Scientist: A binder for this site on the bacterial ribonuclease VapC faces helices and loops that mix acidic, basic and nonpolar side chains. It has to cover the nonpolar parts while making up for the water it strips from the charged ones.

The target sequence is: MATKVIDSWALMALFNEEPAADAVEKLLHAATAGRHDLLMTVVNWGEIYYTALRRGGDASAKAIAADIAQMPITLVPIESSNLDFVRQAAVFKATKKLSYADCFAAALAKLRKAELVTGDKEFSAVERDIKINWLETSRA

The starting design, a 74-residue helical minibinder, is: MMQIEKEYEALRPVYREYYRVHREYHKYAHKYGEDENDPDYRFLKAAYEELLAEARGGLALYFRLAREELAALQ

The two are predicted to dock like this:
């Protein structure tokens, strides 16, 4: 059973009905059916949360958080007891043109030997380091 | 596994409409306030609450069925 990492871009595509929404729905369905494990960093969760706060206030953010809690997504914490995770994210931040949040998503994919599922083209900076499953970004 | 796939496909239209209405309702309420005397607010709130109830009822059933089928395979 494969492990996959999803970032905030991927879930936002679902919430905004972007071109990738169908692929993200299928990914969630496959995880619910037990065909793979689906992981997301708590940092990416925080990005979704603050985006909803900016757009629709506290009520929107809380509703989106409740929806995510029902999804077959395991949130991966950042703990001082797991410095390998933070260290790998820091290495990406120091050597690649990526936001720090994206560095944690890439680090998780690298350390778990998991593919990263995203449409955020900034991740092209780490294509030599991790496997990326690119979601659709353009209108069909 | 066919039963769970059928339940998911039945839910897809509900999810899509829910998220569309979610965005409209929360953006409106955030920008203009939660004014029960505003007929546009009342309309969006009613649509949102109806779709939220339908989406969450369907989700609970779907995840319960998926968990039961996965447990049966083990």
């Amino acid at each position: 059973m494969a492990t996959k990492v999803i970032d905030s871009w991927a879930l936002m595509a679902l919430f905004n009905e972007e071109p990738a929404a169908d692929a993200v729905e299928k990914l969630l369905h496959a995880a619910t059916a037990g065909r793979h494990d689906l992981l997301m960093t708590v940092v990416n969760w925080g990005e979704i949360y603050y985006t909803a706060l900016r757009r629709g206030g506290d009520a929107s953010a809380k509703a989106i958080a409740a929806d995510i809690a029902q999804m077959p997504i395991t949130l991966v914490p950042i703990e001082s007891s797991n410095l390998d995770f933070v260290r790998q994210a820091a290495v990406f931040k120091a050597t690649k043109k990526l936001s720090y949040a994206d560095c944690f998503a890439a680090a998780l994919a690298k350390l778990r030997k998991a593919e990263l599922v995203t449409g955020d083209k900034e991740f092209s900076a780490v294509e030599r380091d991790i496997k990326i499953n690119w979601l659709e970004t353009s209108r069909a | 596994m066919m039963q769970i796939e059928k339940e998911y496909e039945a839910l897809r239209p509900v999810y899509r409409e829910y998220y569309r209405v979610h965005r409209e309702y929360h953006k409106y309420a955030h920008k203009y306030g939660e004014d029960e005397n505003d007929p546009d607010y009342r309309f969006l709130k009613a649509a949102y609450e109806e779709l939220l109830a339908e989406a969450r009822g369907g989700l609970a059933l779907y995840f319960r069925l998926a968990r039961e089928e996965l447990a049966a395979l083990q």

How do we judge its variants?

Colleague: Each step compares one mutation with the baseline, the best design so far. All the structures and outcomes we discuss are computed, and none is measured.

Scientist: What comes of changing the binder's phenylalanine 63 to isoleucine, in its second helix?

Colleague: That is predicted to impair binding. A flat ring gives way to a smaller, branched side chain, but neither version has a reliable placement on the target, so no contact explains the result.

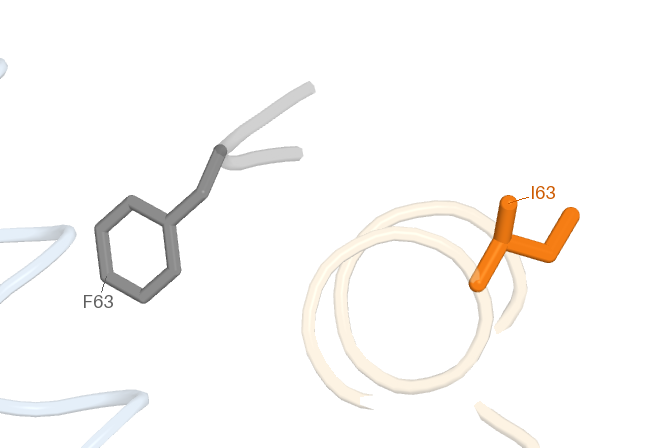
Phenylalanine 63 to isoleucine, with the old binder overlaid on the new pose, the old side chain gray and the new one orange; target residues, blue in close-ups, are too distant to appear here. The close-ups each come from a single predicted structure, whose polar contacts are dashed; a bond that most other predictions lack is treated as absent in the text.

Scientist: And histidine 26 to phenylalanine, in the first helix?

Colleague: The calculation disfavors it. The side chain stays aromatic and loses its hydrogen-bonding nitrogens, though the docking is too uncertain to say whether that matters.

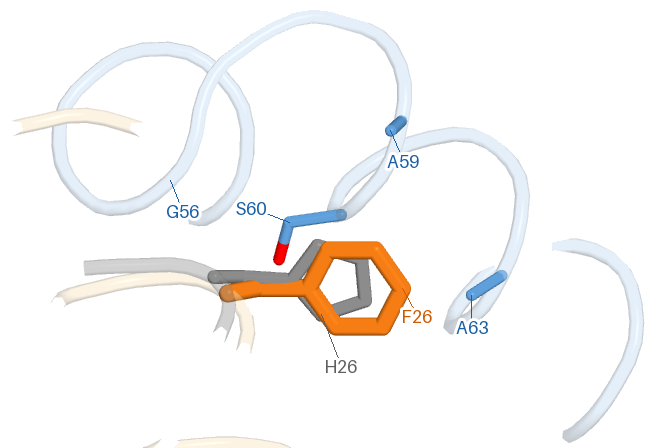
Histidine 26 to phenylalanine, with target Gly56, Ala59, Ser60 and Ala63.

Scientist: What about phenylalanine 63 to glutamine?

Colleague: It is expected to hurt. Both a polar and an aliphatic replacement fall short, which may mean the ring is useful, but there is no dependable pose to show how.

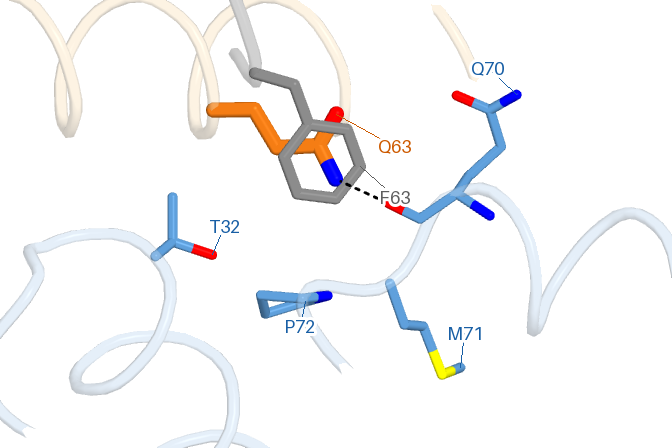
Phenylalanine 63 to glutamine, with target Thr32, Gln70, Met71 and Pro72.

Scientist: How does tyrosine 19 to alanine fare, in the first helix?

Colleague: Predicted binding is impaired. Alanine suits a helix but gives up the ring and hydroxyl. With both poses uncertain, I cannot name a lost partner.

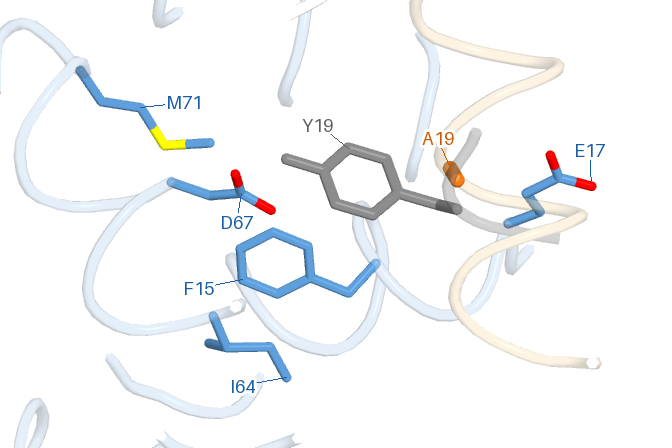
Tyrosine 19 to alanine, with target Phe15, Glu17, Ile64, Asp67 and Met71.

Scientist: And tyrosine 8 to asparagine, earlier in that helix?

Colleague: This is also disfavored by the calculation. Asparagine is shorter and a poorer helix former, but neither complex is defined well enough to identify a cause.

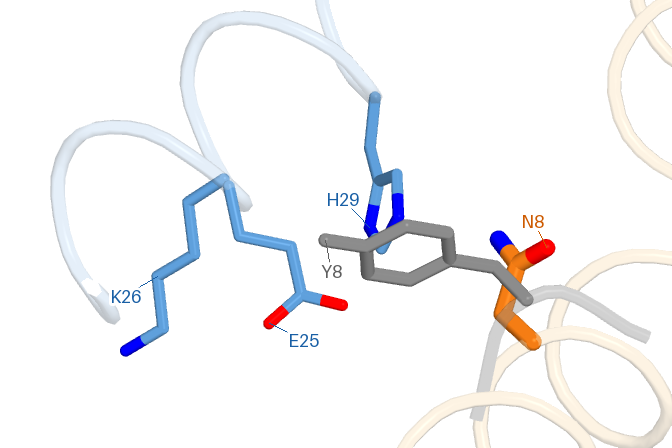
Tyrosine 8 to asparagine, with target Glu25, Lys26 and His29.

Scientist: What does tyrosine 62 to asparagine do in the second helix?

Colleague: It is predicted to impair binding. A broad aromatic surface disappears, though what it might touch remains unresolved.

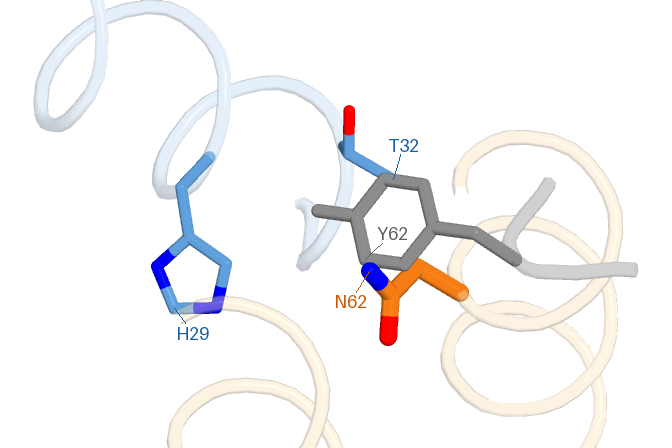
Tyrosine 62 to asparagine, with target His29 and Thr32.

Scientist: And histidine 30 to alanine, late in the first helix?

Colleague: The mutation is expected to hurt, again with no trustworthy contacts to explain why. The starting design remains the baseline.

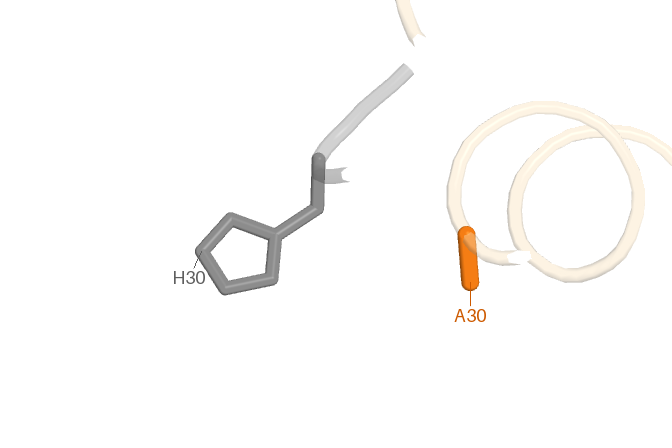
Histidine 30 to alanine, with the old binder overlaid on the new pose and no target residue near enough to draw.

Scientist: What about lysine 27 to glutamate, on the same helix?

Colleague: That is predicted to improve binding greatly. The binder now takes a well-defined position, with its Glu27 resting against target Arg55. Plausibly, lysine's positive charge repels that arginine, whereas a carboxylate complements it, although the modelled contact is packing rather than a salt bridge. Glu27 is carried forward in the new baseline.

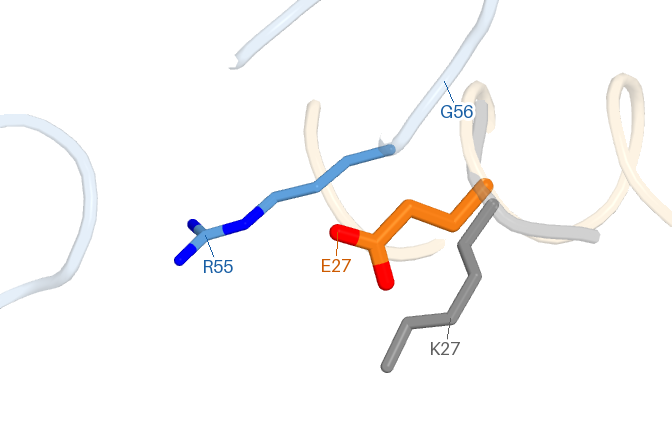
Lysine 27 to glutamate, with target Arg55 and Gly56.

Scientist: On that baseline, how does histidine 26 to arginine fare?

Colleague: The modelled interface deteriorates sharply. Binder His26 lies against target Ala59 and Ser60, and with arginine the docking becomes uncertain. A compact ring probably fits beside those small residues better than a long, charged chain.

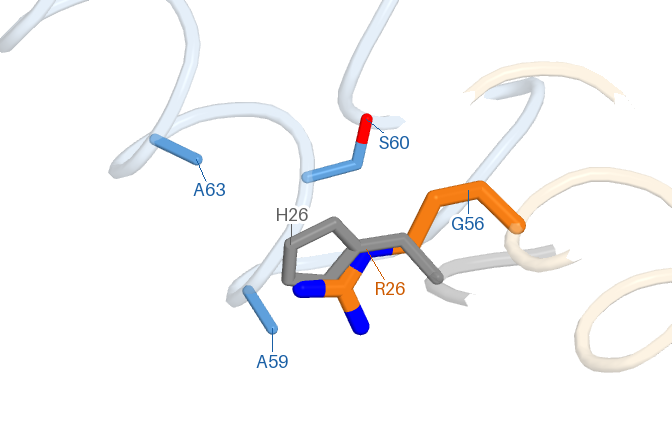
Histidine 26 to arginine, with target Gly56, Ala59, Ser60 and Ala63.

Scientist: And tyrosine 32 to asparagine, toward that helix's end?

Colleague: The calculation strongly disfavors it. Neither side chain touches the target consistently, so contacts do not explain this. An effect on the binder's own fold is one possibility.

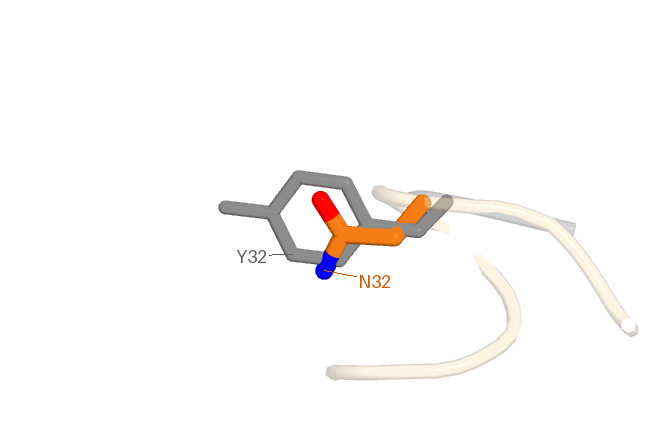
Tyrosine 32 to asparagine, with no target residue within drawing range.

Scientist: What happens with arginine 20 to aspartate, midway along the first helix?

Colleague: It is expected to hurt badly. Binder Arg20 only grazes target Glu17, yet the aspartate variant has no reliable placement. I suspect repulsion between the two carboxylates, perhaps compounded by aspartate's poor fit to a helix.

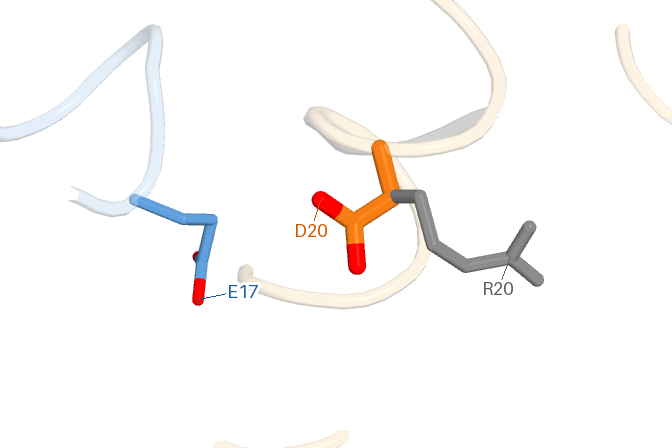
Arginine 20 to aspartate, with target Glu17.

Scientist: And one turn along, arginine 23 to leucine?

Colleague: Predicted binding is severely impaired. Binder Arg23 hydrogen-bonds to the backbone of target Phe15, lies against Asn16 and forms a salt bridge with Glu17. Leucine can make neither polar interaction, which likely explains why the pose becomes uncertain.

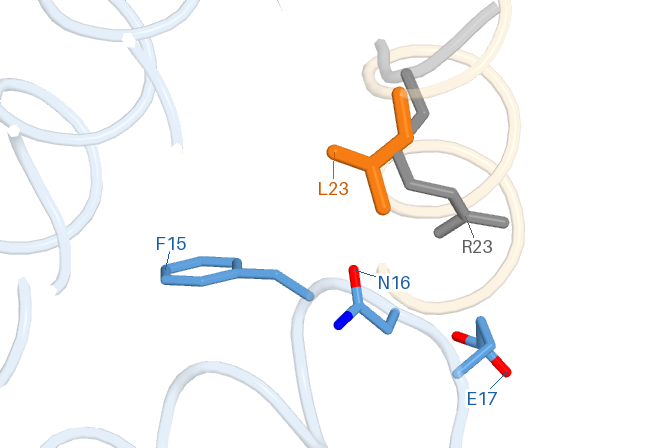
Arginine 23 to leucine, with target Phe15, Asn16 and Glu17.

Scientist: What about arginine 23 to asparagine?

Colleague: The calculation disfavors it, though less heavily than leucine. Asn23 keeps the hydrogen bond to the target's Phe15 backbone but loses the contacts with Asn16 and Glu17. Elsewhere, binder Tyr19 takes over from Tyr18 in hydrogen-bonding to target Asp67 and also rests against it. Binder Tyr8 gains a hydrogen bond to target Glu25, while binder Glu5 lets go of target His29. The two replacements suggest that the backbone bond supplies part of arginine's value, with reach and charge adding more.

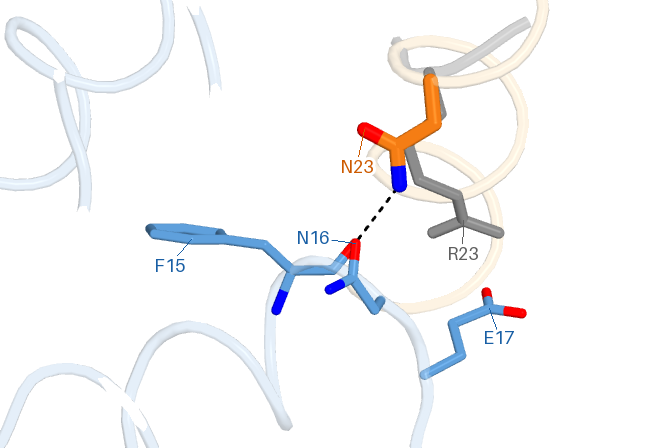
Arginine 23 to asparagine, with target Phe15, Asn16 and Glu17.

Scientist: And changing the binder's own glutamate 17 to tyrosine, also in the first helix?

Colleague: The modelled interface deteriorates greatly. The glutamate only brushes the target's Glu17, which happens to share its number, and with tyrosine the binder has no settled position. So slight a contact does not account for so large an effect.

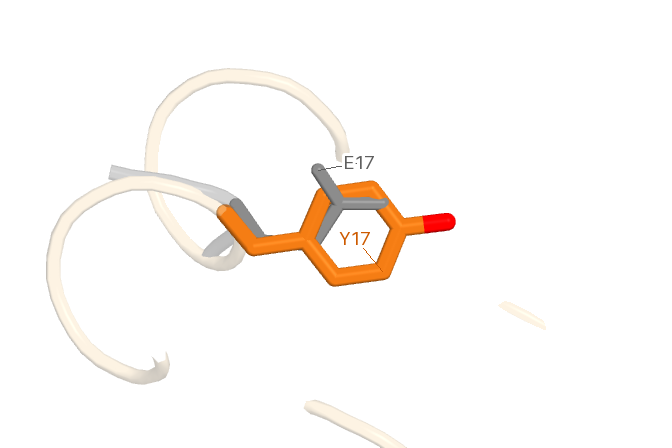
Binder glutamate 17 to tyrosine, with no target residue close enough to show.

Scientist: What about isoleucine 4 to tyrosine, near the start of that helix?

Colleague: It is expected to help a great deal. Ile4 touches target His29, while Tyr4 covers both His29 and Ala33, so the longer aromatic side chain seems to fill this patch better. Binder His22 also gains packing against target Ser60, and binder Arg56 a hydrogen bond to target Gln70, although binder Glu5 loses its hydrogen bond and packing with His29. Some of the benefit may come from those shifts. Tyr4 joins Glu27 in the baseline.

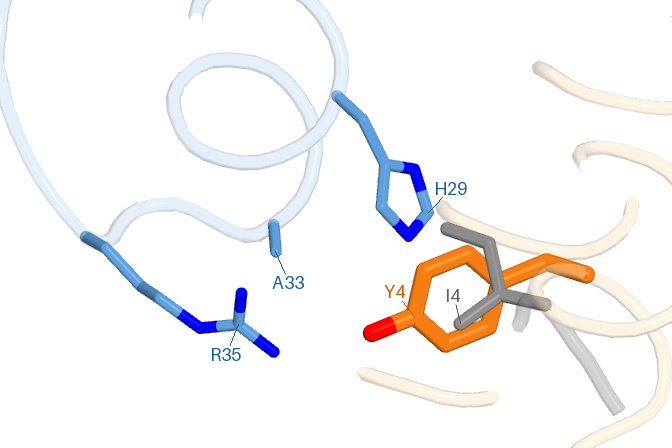
Isoleucine 4 to tyrosine, with target His29, Ala33 and Arg35.

Scientist: How does arginine 12 to valine compare, two turns along?

Colleague: Predicted binding is essentially unchanged. Binder Arg12 forms salt bridges with target Asp22 and Glu25, whereas valine simply leans on Glu25. That packing may compensate, or the bridges may add little. The baseline keeps Arg12.

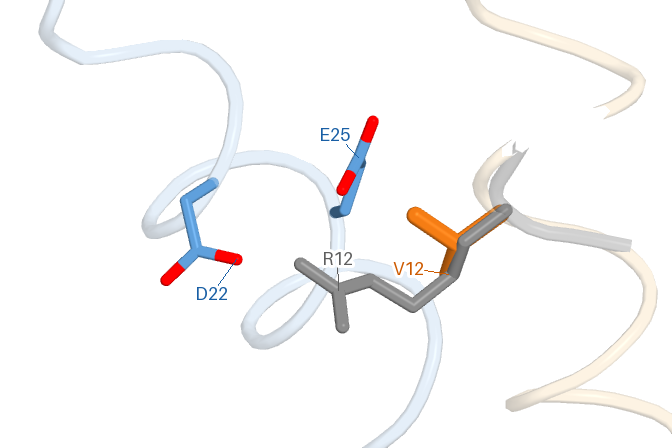
Arginine 12 to valine, with target Asp22 and Glu25.

Scientist: And arginine 16 to asparagine, on the next turn?

Colleague: That is strongly disfavored by the calculation. Binder Arg16 pairs with the same target Asp22 and Glu25, and with short, neutral asparagine the pose is no longer dependable. Arg16 may be the main partner for this acidic patch, so residues with matching contacts need not matter equally.

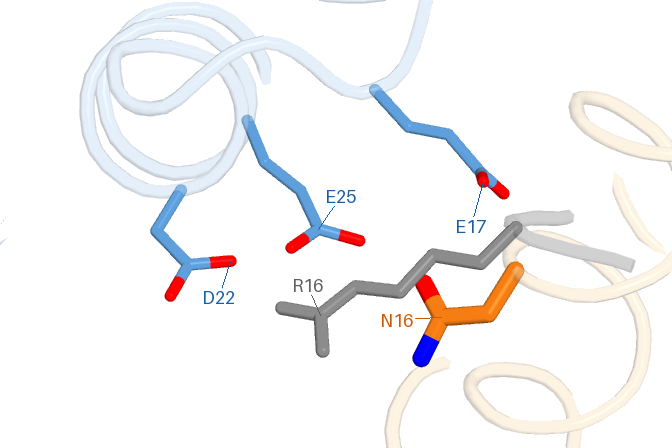
Arginine 16 to asparagine, with target Glu17, Asp22 and Glu25.

Scientist: What does tyrosine 8 to asparagine do on this baseline?

Colleague: Here it is predicted to impair binding severely. Binder Tyr8 lies against target Glu25 and His29 and hydrogen-bonds to the backbone of Lys26. Asparagine is probably too short to do the same, and the docking becomes uncertain. The penalty is larger than in the starting design, perhaps because there is now a defined interface to lose.

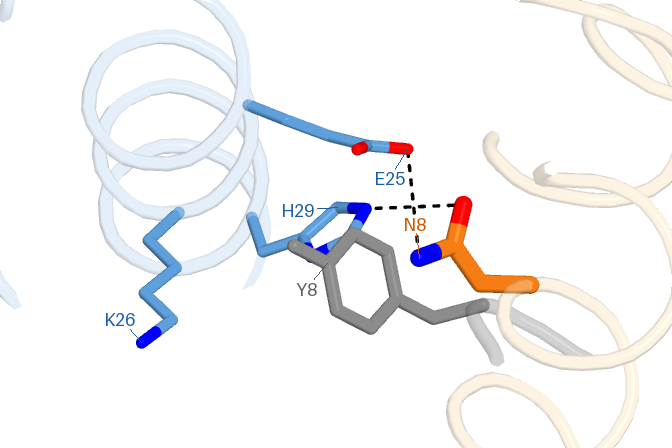
Tyrosine 8 to asparagine, with target Glu25, Lys26 and His29.

Scientist: Which design ranks best overall?

Colleague: The one combining lysine 27 to glutamate with isoleucine 4 to tyrosine. The calculation strongly favors it over the start and models its interface with confidence.

Its sequence is: MMQYEKEYEALRPVYREYYRVHREYHEYAHKYGEDENDPDYRFLKAAYEELLAEARGGLALYFRLAREELAALQ

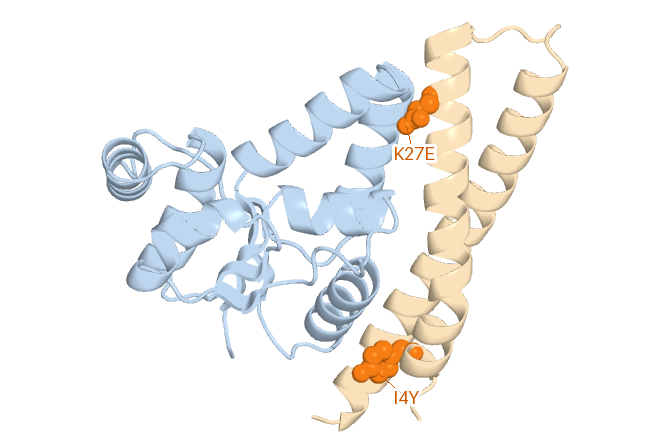
The whole final complex, with the target pale blue, the binder pale orange and the changed side chains, Tyr4 and Glu27, as orange spheres.

Scientist: So what does this target want from a binder?

Colleague: The predictions favor a first helix that offers aromatic rings and well-placed charges. Binder Tyr4 and Tyr8 cover the area around target His29. Binder Arg16 meets target Asp22 and Glu25, and binder Arg23 reaches both target Glu17 and the Phe15 backbone. Compact His26 suits target Ala59 and Ser60. Glutamate is favored over lysine at binder position 27, near target Arg55, though it is not among the final model's main contacts.

Other modelled contacts extend the interface, with less evidence for their individual worth. Binder Tyr18 meets target Asp67, Tyr19 covers target Leu14 and Phe15, His22 meets target Ser60 and Ile64, and His30 rests on target Gly56 and Gly57. From the second helix, Arg56 pairs with target Asp67, while Leu59, Tyr62, Phe63 and Leu70 lay largely nonpolar surface across target His29, Thr32, Ala33 and Gln70.

The predictions argue against shortening binder Tyr8, Arg16 or Arg23, and against aspartate at position 20 or arginine at 26. Position 12 tolerates valine, but sparse contact does not make a position free to change: the mutations at binder Glu17 and Tyr32 are both expected to hurt badly.